Target, a phosphocholine cytidylyltransferase family protein from Alphaproteobacteria (possibly a single domain of it): MVKVIILGAGQGKRLLPLTAEVPKALLDIGGRSLIGRQIDAFVACGVSEFAVVTGYAASRMEEALARIAHDKRIKIKTIFNPFFSVADNLASCWMARQEMKGEFIQVNGDNLFKADLVKILLAAPPAPVTVAINHKPAYDADDMKVMMDGDRLTEIGKTLPAETVNAEAIGFYIFRGDGAKAYVETLDGAMREPSGLKQWFPAAVGMLAKRIPIATVALDGVQWCEVDFPVDLQQARQLVSGW

Starting binder, a 126-residue nanobody (VHH): QVQLVESGGGLVQAGGSLRLSCAVSGRISSTSVLGWFRQAPGKEREFVAGITVSSGNTYVADSAKGRFTISRDNAKNSVYLQMDSLKPEDTALYYCAALQFIVSEDDGAISDTYYWGQGTQVTVSS

Computed backbone of the complex, before any changes:
């Protein structure tokens, strides 16, 4: 069964004061923590092995994750990123590189979703790398934009010219075999440069797209959201009341 | 259970200063954050500044950074917002708030509860 790697190192400073003493990942959303809901969705689909990159408030995260692992009878490994306060999330991915063997799904820690989304990911055709995408009529400055050639992702970034954009990337990335190996090599290369601490991991995906074909899987029409601002948290709490 | 009473609002000219006070009564947990929010006409309530109960760490919103200072007097159980270099866009109803956290025994989820004062008006004329 596939392993899931969750990027959970960030404080969530845009949620202040809520994250002044507590990590975003542990904020309650309708009776379950954000990270608990992510894990529940994967467990409902038979996933039993997780790695979580921690950073901000790591002791609280470790305690909560140990409790979840015990209650769900699953394996959760925690990986501390000591650069959480000075680095962007490429470093978090790099800290988890020893877990990036075989087949795994890398998940952004701020996404809220349920099992129906996970079923789409798990049913995706085998490929070395598969990026989850969403189609919209127009894309905003905050969207992680994607250029496509047919079904292949060719470029990814927030600053792609609007007229060239075919989709947005959603924070789910599937890696298999040679794709996993190439991703680790790319992460390692990027982190050896001084600029690596200030990069987001989609930059590494963009570099990888120049080396190997990257497939996509569409999540159009599936309910999901990101929790980044207080209004997002309120909306997330409303969304799950219907789940 | 937690009561918050603001004072110190008023009318001030641009460039001036005001000090808001908040008397806090009732039980405050060690994981609480005490602070200030504001709401201008036609806008959503927004965070201004906060101070953590256990560590005393302070946070100030970008719009007020360098101009506003939050502090706490544990002996008087009071929270203060010093507002300097005031601008017309600082005009708003200012609320004292207590944000309390409860850690779930199930999965460690952290639920939050806000307690609010009634607000004190700050008006900055140009």
């Amino acid at each position: 069964m596939v392993k899931v790697i969750i990027l959970g190192a960030g404080q969530g400073k845009r949620l202040l004061p809520l994250t002044a003493e507590v990590p975003k990942a542990l904020l309650d959303i309708g009776g379950r923590s954000l990270i608990g809901r992510q894990i529940d969705a994967f467990v409902a689909c038979g996933v039993s092995e997780f790695a979580v990159v921690t950073g901000y408030a790591a002791s609280r995260m470790e305690e909560a994750l140990a409790r979840i692992a015990h209650d769900k009878r699953i394996k959760i490994k925690t990986i501390f990123n000591p650069f959480f306060s000075v680095a962007d999330n490429l470093a978090s991915c790099w800290m988890a590189r020893q877990e990036m063997k075989g087949e795994f799904i890398q998940v952004n820690g701020d996404n809220l979703f349920k099992a129906d989304l996970v079923k789409i990911l798990l049913a995706a055709p085998p490929a070395p790398v598969t990026v989850a995408i969403n189609h919209k009529p127009a894309y905003d400055a905050d969207d992680m934009k994607v250029m496509m050639d047919g079904d292949r992702l060719t470029e990814i970034g927030k600053t792609l010219p609007a007229e060239t954009v075919n989709a947005e990337a959603i924070g789910f990335y599937i890696f298999r075999g040679d794709g996993a190996k190439a991703y680790v090599e790319t992460l390692d290369g990027a982190m050896r440069e001084p600029s690596g601490l200030k990069q987001w991991f989609p930059a590494a995906v963009g570099m990888l797209a120049k080396r190997i074909p990257i497939a996509t899987v569409a999540l159009d029409g599936v309910q999901w959201c990101e929790v980044d601002f207080p209004v997002d948290l309120q909306q997330a709490r409303q969304l799950v009341s219907g789940w | 259970q937690v009561q918050l009473v603001e004072s110190g609002g008023g009318l001030v000219q641009a460039g001036g200063s005001l000090r808001l006070s908040c008397a806090v009564s009732g039980r405050i947990s060690s994981t609480s954050v005490l602070g200030w929010f504001r709401q201008a006409p036609g806008k959503e309530r927004e965070f201004v500044a906060g101070i953590t109960v256990s560590s005393g760490n302070t946070y100030v919103a970008d719009s007020a950074k360098g101009r506003f200072t939050i502090s706490r007097d544990n002996a008087k159980n009071s929270v203060y917002l010093q507002m300097d270099s005031l601008k017309p866009e600082d005009t708003a109803l200012y609320y004292c708030a207590a944000l309390q956290f409860i850690v779930s025994e199930d999965d460690g989820a952290i639920s939050d509860t806000y307690y609010w004062g009634q607000g004190t008006q700050v008006t900055v004329s140009s």

The site spanned helices and loops of the target. Leu16, Pro17, Leu18, Ala20 and Val22 formed a nonpolar patch, with Glu21 beside it. Further along lay the stretch from Leu26 to Ser33, a helix bearing Glu63, Ala64, Arg67 and Ile68, and, from the far end of the chain, Arg237. The starting nanobody met the patch with framework residues and all three CDR loops, and reached the rest mainly through CDR3.

Numbering is sequential along each chain and follows no antibody scheme. All structures and outcomes here were computed, with predicted complexes judged at their interface, and nothing was measured.

## Candidate 1: Thr31Ser

The binder's Thr31, in CDR1, only grazed the target's Arg60. For Thr31Ser, predicted binding to the target was steady. Serine made similarly faint contact with the target's Arg60 and Glu21, and the binder's Asp107 drew away from the target's Ile68. A methyl group at the rim of the interface probably mattered little. The starting design remained the current lead.

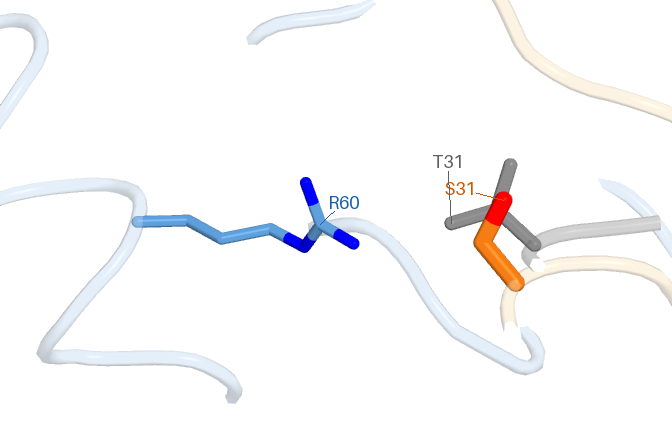
Thr31Ser near the target's Arg60, with the old side chain in gray, the new one in orange and target residues in blue. Here and below, any dashes link polar atoms that lie close in one sampled model; the description keeps to bonds found in a majority of the models.

## Candidate 2: Asp112Glu

In CDR3, the binder's Asp112 rested against the target's Leu18 and formed a salt bridge with its Arg237. Due to Asp112Glu, the modelled interaction was reinforced. Glutamate kept the same partners. Its extra methylene may have let the carboxylate reach the arginine more comfortably while the stem stayed against the leucine. This candidate became the current lead.

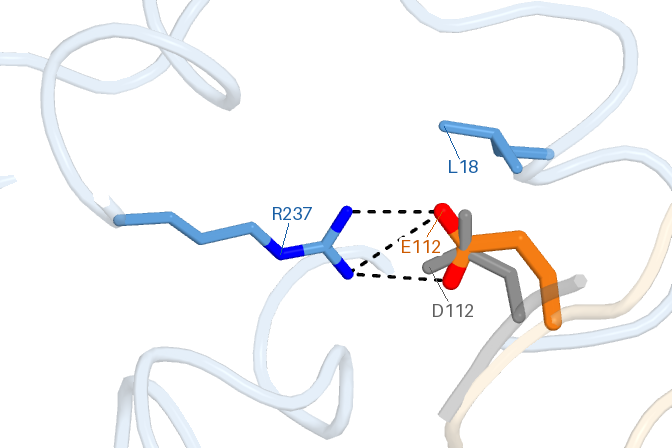
Asp112Glu with the target's Leu18 and Arg237.

## Candidate 3: Thr52Trp

The binder's Thr52, in CDR2, lay against the target's Ala20 and Glu21. Looking at Thr52Trp, the computed binding verdict was neutral. Tryptophan kept that packing and hydrogen-bonded to the target's Glu21, as did the binder's Ser55 and Asn57. However, the binder's Val33, Phe101 and Tyr114 lost their packing with the target's Ala20, Val22 and Leu18, respectively. The polar gains and nonpolar losses may have cancelled, and the current lead stood.

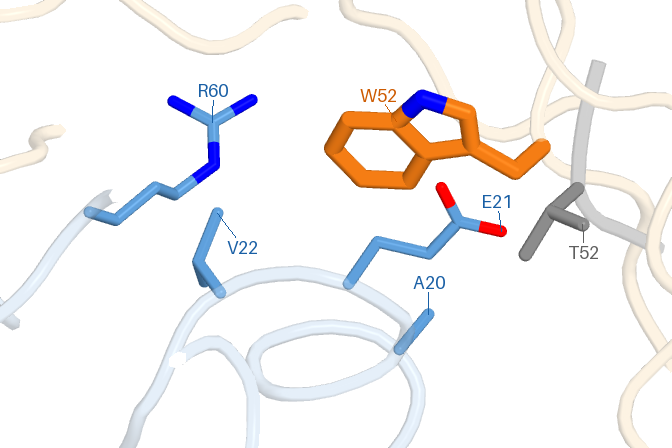
Thr52Trp with the target's Ala20, Glu21, Val22 and Arg60.

## Candidate 4: Thr52Trp, Gly108Lys and Ile110Val

Thr52Trp returned alongside two CDR3 changes. The binder's Gly108 had only brushed the target's Leu26 and Ala64. Its Ile110 had packed against the target's Val22 and Leu26 and paired backbone to backbone with Leu26 and Asp28. For the three changes together, predicted binding was higher.

Trp52 again brought the CDR2 hydrogen bonds to the target's Glu21. Lys108 lay along the target's Glu63 and Ala64 and formed a salt bridge with Glu63, though it also approached the like-charged Arg67. Val110 gave up side-chain packing with the target's Leu26 but kept Val22 and the backbone pairing. Since Thr52Trp alone had been neutral, the CDR3 changes probably contributed, but neither was tested alone. All three were carried into the current lead.

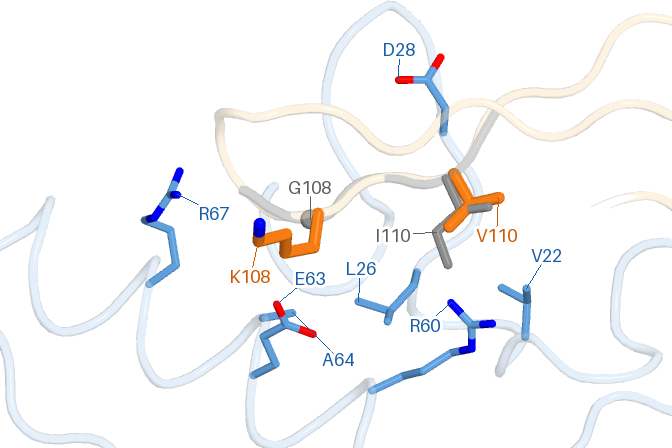
Ile110Val and Gly108Lys among the target's Val22, Leu26, Asp28, Arg60, Glu63, Ala64 and Arg67.

## Candidate 5: Tyr59Ile

The binder's Tyr59, in CDR2, covered the target's Leu16, Ala20 and Glu21, and hydrogen-bonded to Glu21 and the Ala20 backbone. Due to Tyr59Ile, the predicted interaction was undermined. Isoleucine still met the target's Leu16 and Ala20 but made no hydrogen bonds, and the binder's Trp52, Ser55 and Asn57 lost theirs to Glu21. Tyrosine seemed to support the surrounding polar network, and it was retained.

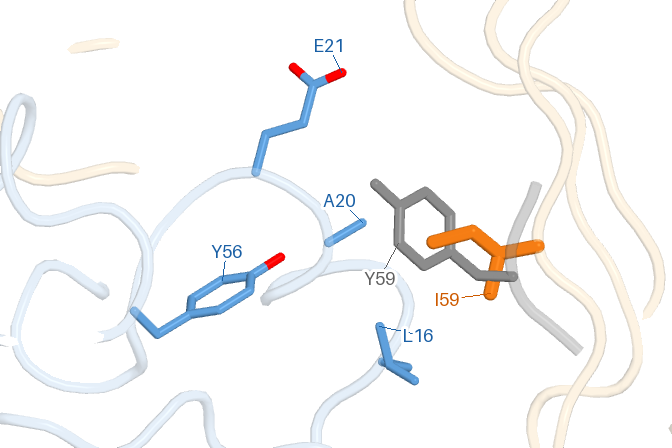
Tyr59Ile with the target's Leu16, Ala20, Glu21 and Tyr56.

## Candidate 6: Glu112Leu

The binder's Glu112 touched the target's Leu18 and paired with its Arg237. Looking at Glu112Leu, the predicted binding verdict was strongly unfavorable. The complex could not be modelled reliably, so there were no new contacts to read. Leucine might have suited the target's Leu18, but it offered Arg237 no counter-charge, which suggested that the acid was the important feature. Glu112 stayed.

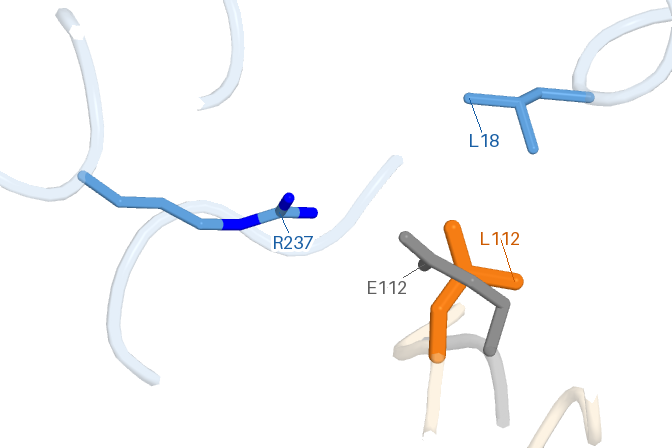
Glu112Leu beside the target's Leu18 and Arg237.

## Candidate 7: Tyr59Phe

This change removed only the hydroxyl from the binder's Tyr59, which hydrogen-bonded to the target's Ala20 and Glu21. For Tyr59Phe, computed binding was far lower. The ring lay against the target's Leu16, Pro17 and Ala20 without hydrogen bonds, and the binder's Asn57 let go of Glu21. An aromatic ring alone was apparently not enough, although the contacts did not explain why it fared worse than isoleucine. The current lead was unchanged.

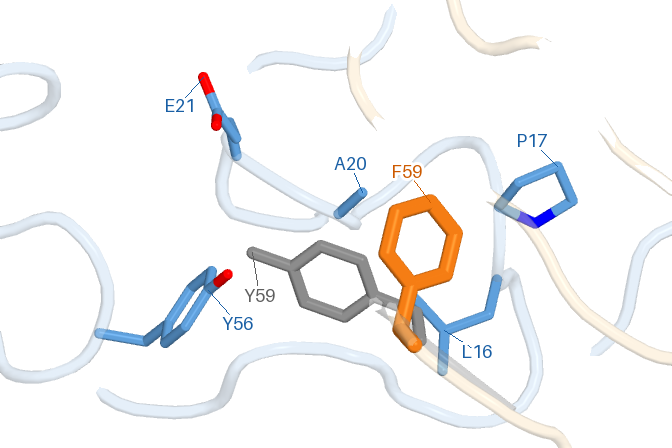
Tyr59Phe with the target's Leu16, Pro17, Ala20, Glu21 and Tyr56.

## Candidate 8: Leu99Tyr, Phe101Tyr and Asp107Ser

In CDR3, the binder's Leu99 sat against the target's Pro17, and its Phe101 against Leu18. Its Asp107 formed a salt bridge with the target's Arg32, hydrogen-bonded to Ser33 and touched Ile68. Due to these changes, the predicted interaction was severely undermined, and no trustworthy arrangement emerged. Losing the salt bridge or putting hydroxyls against the nonpolar patch could have been responsible, but the effects could not be separated. None of the changes was kept.

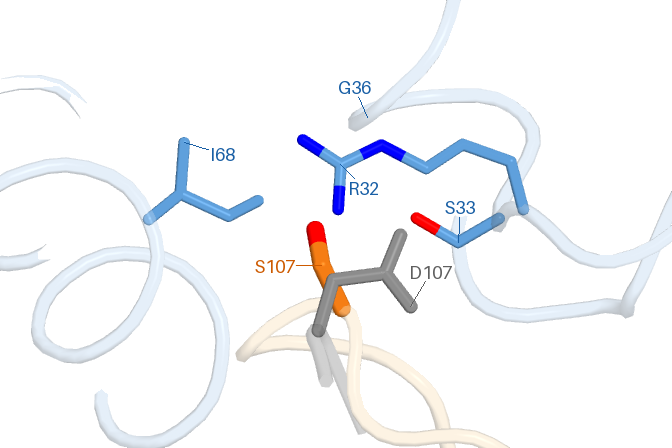
Asp107Ser, with the variant laid onto the earlier design's pose, near the target's Arg32, Ser33, Gly36 and Ile68.

## Candidate 9: Leu99Phe, Val110Ile and Ser111Glu

The binder's Leu99 contacted the target's Pro17, its Val110 met Val22 and paired with the Leu26 and Asp28 backbone, and its Ser111 lay against Asp28. Looking at this combination, the computed binding verdict was strongly unfavorable, and the binder's placement was uncertain. Isoleucine had been accommodated at 110 in earlier designs. Crowding by Phe99, or repulsion between Glu111 and the target's Asp28, therefore seemed likelier, though neither was isolated. The current lead stood.

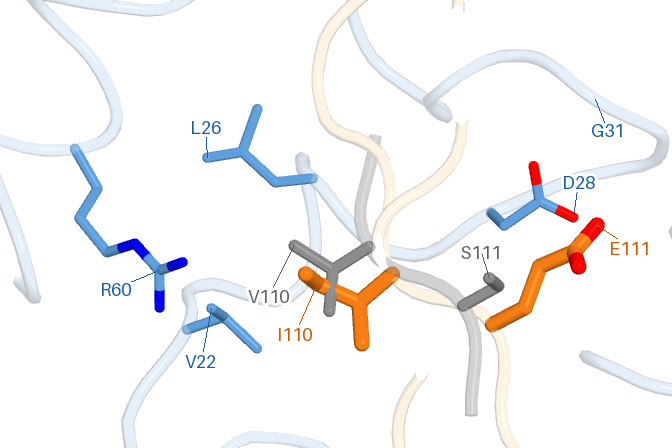
Val110Ile and Ser111Glu with the target's Val22, Leu26, Asp28, Gly31 and Arg60.

## Candidate 10: Val110Asp, Glu112Lys and Tyr114Trp

The binder's Val110 leaned on the target's Val22, its Glu112 paired with Arg237, and its Tyr114 just skimmed Leu18. For these changes, predicted binding was far lower, and the modelling gave no dependable complex. Asp110 would have put a charge against a nonpolar surface, and Lys112 would have faced the target's Arg237 with a like charge. Either was a plausible cause, and the role of Trp114 was unknown. All three were dropped.

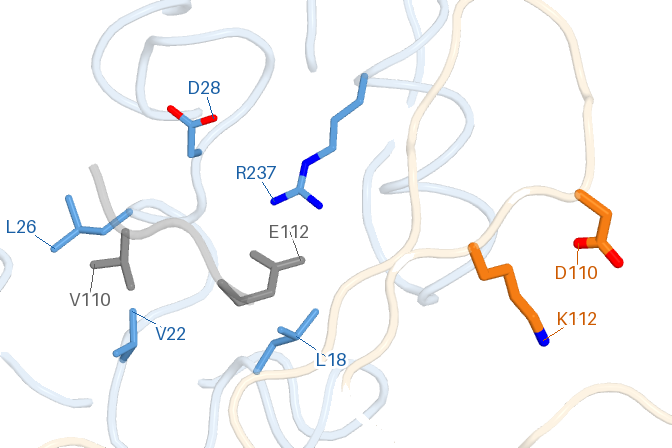
Val110Asp and Glu112Lys, with the variant laid onto the earlier design's pose, near the target's Leu18, Val22, Leu26, Asp28 and Arg237.

## Candidate 11: Leu99Val

The binder's Leu99 rested on the target's Pro17. Due to Leu99Val, the modelled interaction was reinforced. Valine itself only grazed the target's Pro17 and Leu18, but the binder's Val33 now settled against Pro17. The shorter side chain may have let the patch sit more snugly, a reading consistent with the poor showing of the combinations that put aromatics at 99. This candidate became the current lead.

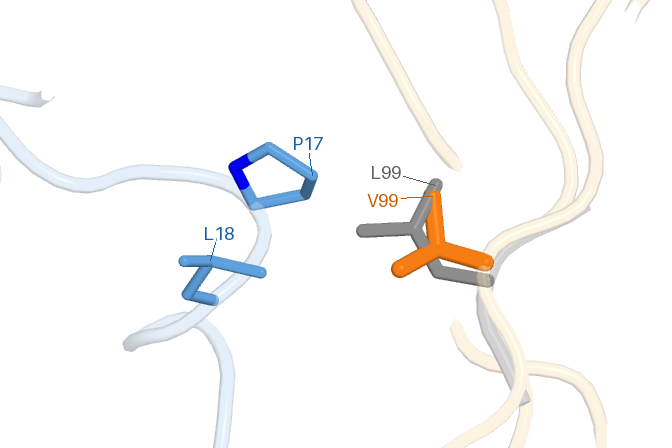
Leu99Val with the target's Pro17 and Leu18.

## Candidate 12: Phe101Val

The binder's Phe101 laid its ring against the target's Leu18. Looking at Phe101Val, the predicted binding verdict was strongly unfavorable. Valine kept no consistent contact with the target. The binder's Val99 gained packing with the target's Pro17, and its Val110 with Leu26 and Leu27, but this did not compensate. Covering Leu18 probably needed the ring's reach, and Phe101 was retained.

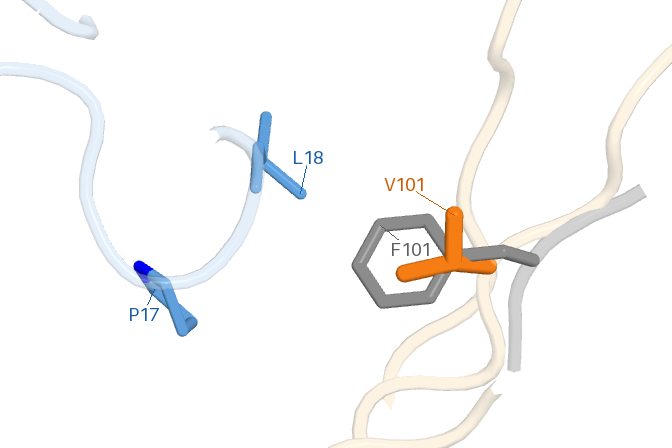
Phe101Val near the target's Pro17 and Leu18.

## Candidate 13: Ser55Tyr

The binder's Ser55, in CDR2, hydrogen-bonded to the target's Glu21. For Ser55Tyr, computed binding was lower. Tyrosine found no lasting partner. The binder's Trp52 also lost its contact with the target's Ala20 and its hydrogen bond to Glu21, and Tyr59 no longer packed against Glu21. The longer side chain probably carried its hydroxyl out of range and unsettled the loop. Ser55 stayed.

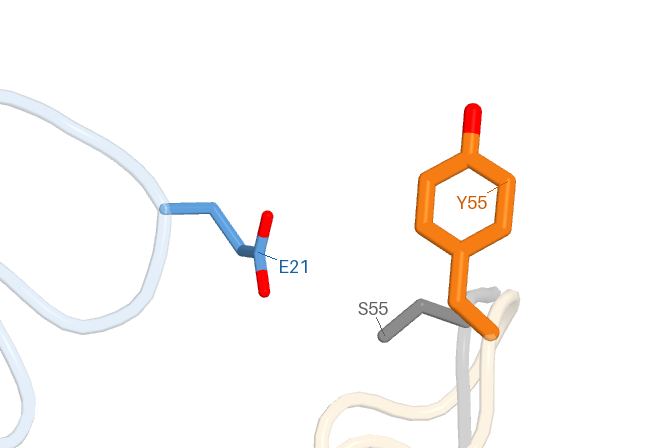
Ser55Tyr near the target's Glu21.

## Candidate 14: Asp107Leu

The binder's Asp107 nestled among the target's Arg32, Ser33 and Ile68, with a salt bridge to the arginine and hydrogen bonds to the serine's side chain and backbone. Due to Asp107Leu, the predicted interaction was undermined. Leucine lay against the target's Arg67 instead. The binder's Lys108 traded packing with the target's Glu63 for contacts with Ser33, Arg67 and Ile68, while the backbone of its Glu105 and Asp106 released Arg67. The carboxylate had apparently held this part of CDR3 in place, and the change was not kept.

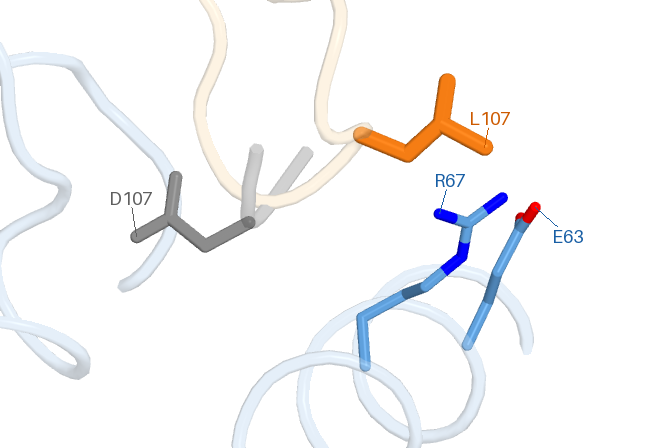
Asp107Leu, with the old binder laid onto the new pose, near the target's Glu63 and Arg67.

## Candidate 15: Tyr59Glu

The binder's Tyr59 still combined packing and hydrogen bonding across the target's Leu16, Ala20 and Glu21. Looking at Tyr59Glu, the modelled binding verdict was unfavorable. Glutamate hardly reached the target's Leu16 and Ala20, and the binder's Ser55 and Asn57 lost their bonds to Glu21. The binder's Trp52 gained contact with the target's Pro17 as Val33 lost it. Like isoleucine and phenylalanine, glutamate probably could not supply both a broad nonpolar face and a hydrogen-bond donor. The current lead stood.

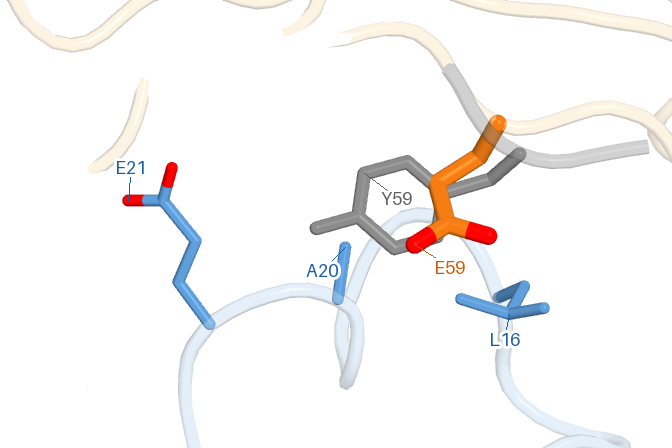
Tyr59Glu with the target's Leu16, Ala20 and Glu21.

## Candidate 16: Val33Tyr

The binder's Val33, in CDR1, sat against the target's Pro17. For Val33Tyr, predicted binding was far lower. Tyrosine still touched the proline, but the framework's Phe37 and Phe47 lost the target's Pro17 and Leu16, respectively. The binder's Tyr59 lost its hydrogen bond to the target's Glu21, and its Asp106 neared the like-charged Asp71. The bulky ring probably propped the surfaces apart, and Val33 was retained.

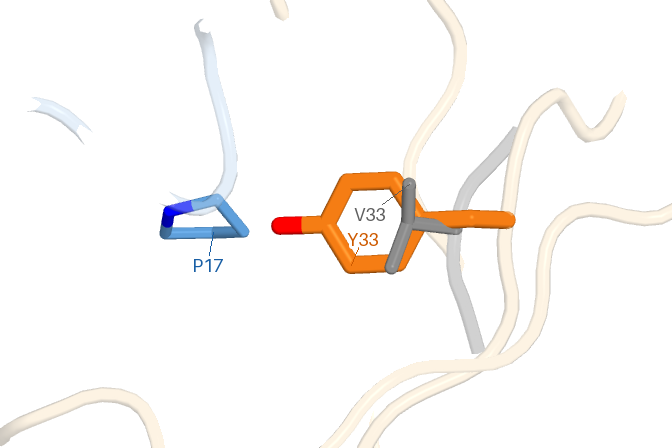
Val33Tyr against the target's Pro17.

## Candidate 17: Val110Glu

The binder's Val110 touched the target's Val22 while its backbone paired with Leu26 and Asp28. Due to Val110Glu, the computed interaction was severely undermined, and no reliable complex was obtained. An acid would probably have been costly to bury against the target's Val22, close to the acidic Asp28, as with the earlier combination containing Val110Asp. The change was discarded.

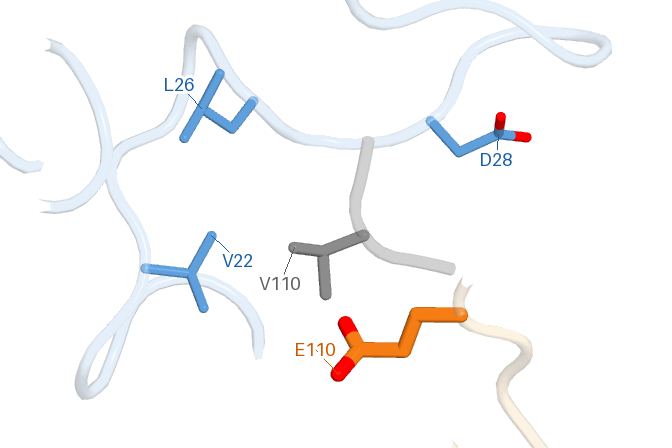
Val110Glu, with the variant laid onto the earlier design's pose, near the target's Val22, Leu26 and Asp28.

## The resulting design

The best design overall was candidate 11, carrying Thr52Trp, Leu99Val, Gly108Lys, Ile110Val and Asp112Glu. Its predicted binding was far better than that of the starting design, and its interface was modelled with confidence.

Final sequence: QVQLVESGGGLVQAGGSLRLSCAVSGRISSTSVLGWFRQAPGKEREFVAGIWVSSGNTYVADSAKGRFTISRDNAKNSVYLQMDSLKPEDTALYYCAAVQFIVSEDDKAVSETYYWGQGTQVTVSS

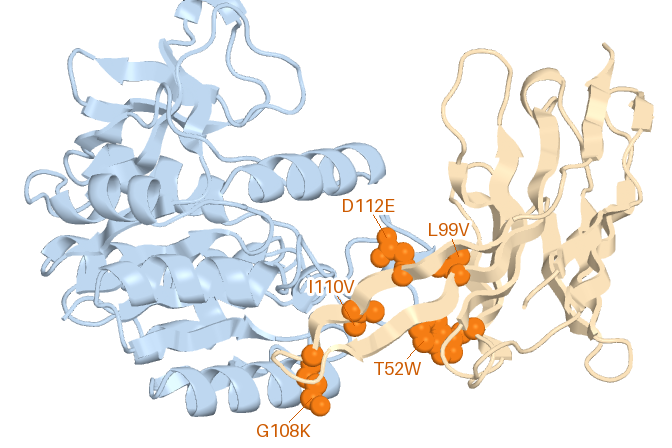
The whole final complex, with the target in pale blue, the binder in pale orange and the side chains that differ from the start as orange spheres.

## What the predictions favored

Over the target's nonpolar patch, the predictions favored a close fit of sizes. Valines at binder positions 33 and 99 suited the area around Pro17, with the framework's Phe37 and Phe47 alongside, while the target's Leu18 called for the longer reach of Phe101. Around the target's Ala20 and Glu21, they favored tyrosine at 59 and a small hydrogen-bond donor at 55. Trp52 joined that network but brought no gain alone.

Along CDR3, they favored acids facing the target's arginines: aspartate at 107 for Arg32 and Ser33, and glutamate over aspartate at 112 for Arg237. Position 110 suited a branched nonpolar residue against the target's Val22, with its backbone paired to Leu26 and Asp28. Lysine at 108 complemented the target's Glu63, though its benefit was seen only in combination.

The predictions argued against bulk at binder positions 33 and 55, and tentatively at 99. They also disfavored shrinking Phe101, replacing Tyr59 even with phenylalanine, putting an acid at 110, and removing the acids at 107 or 112.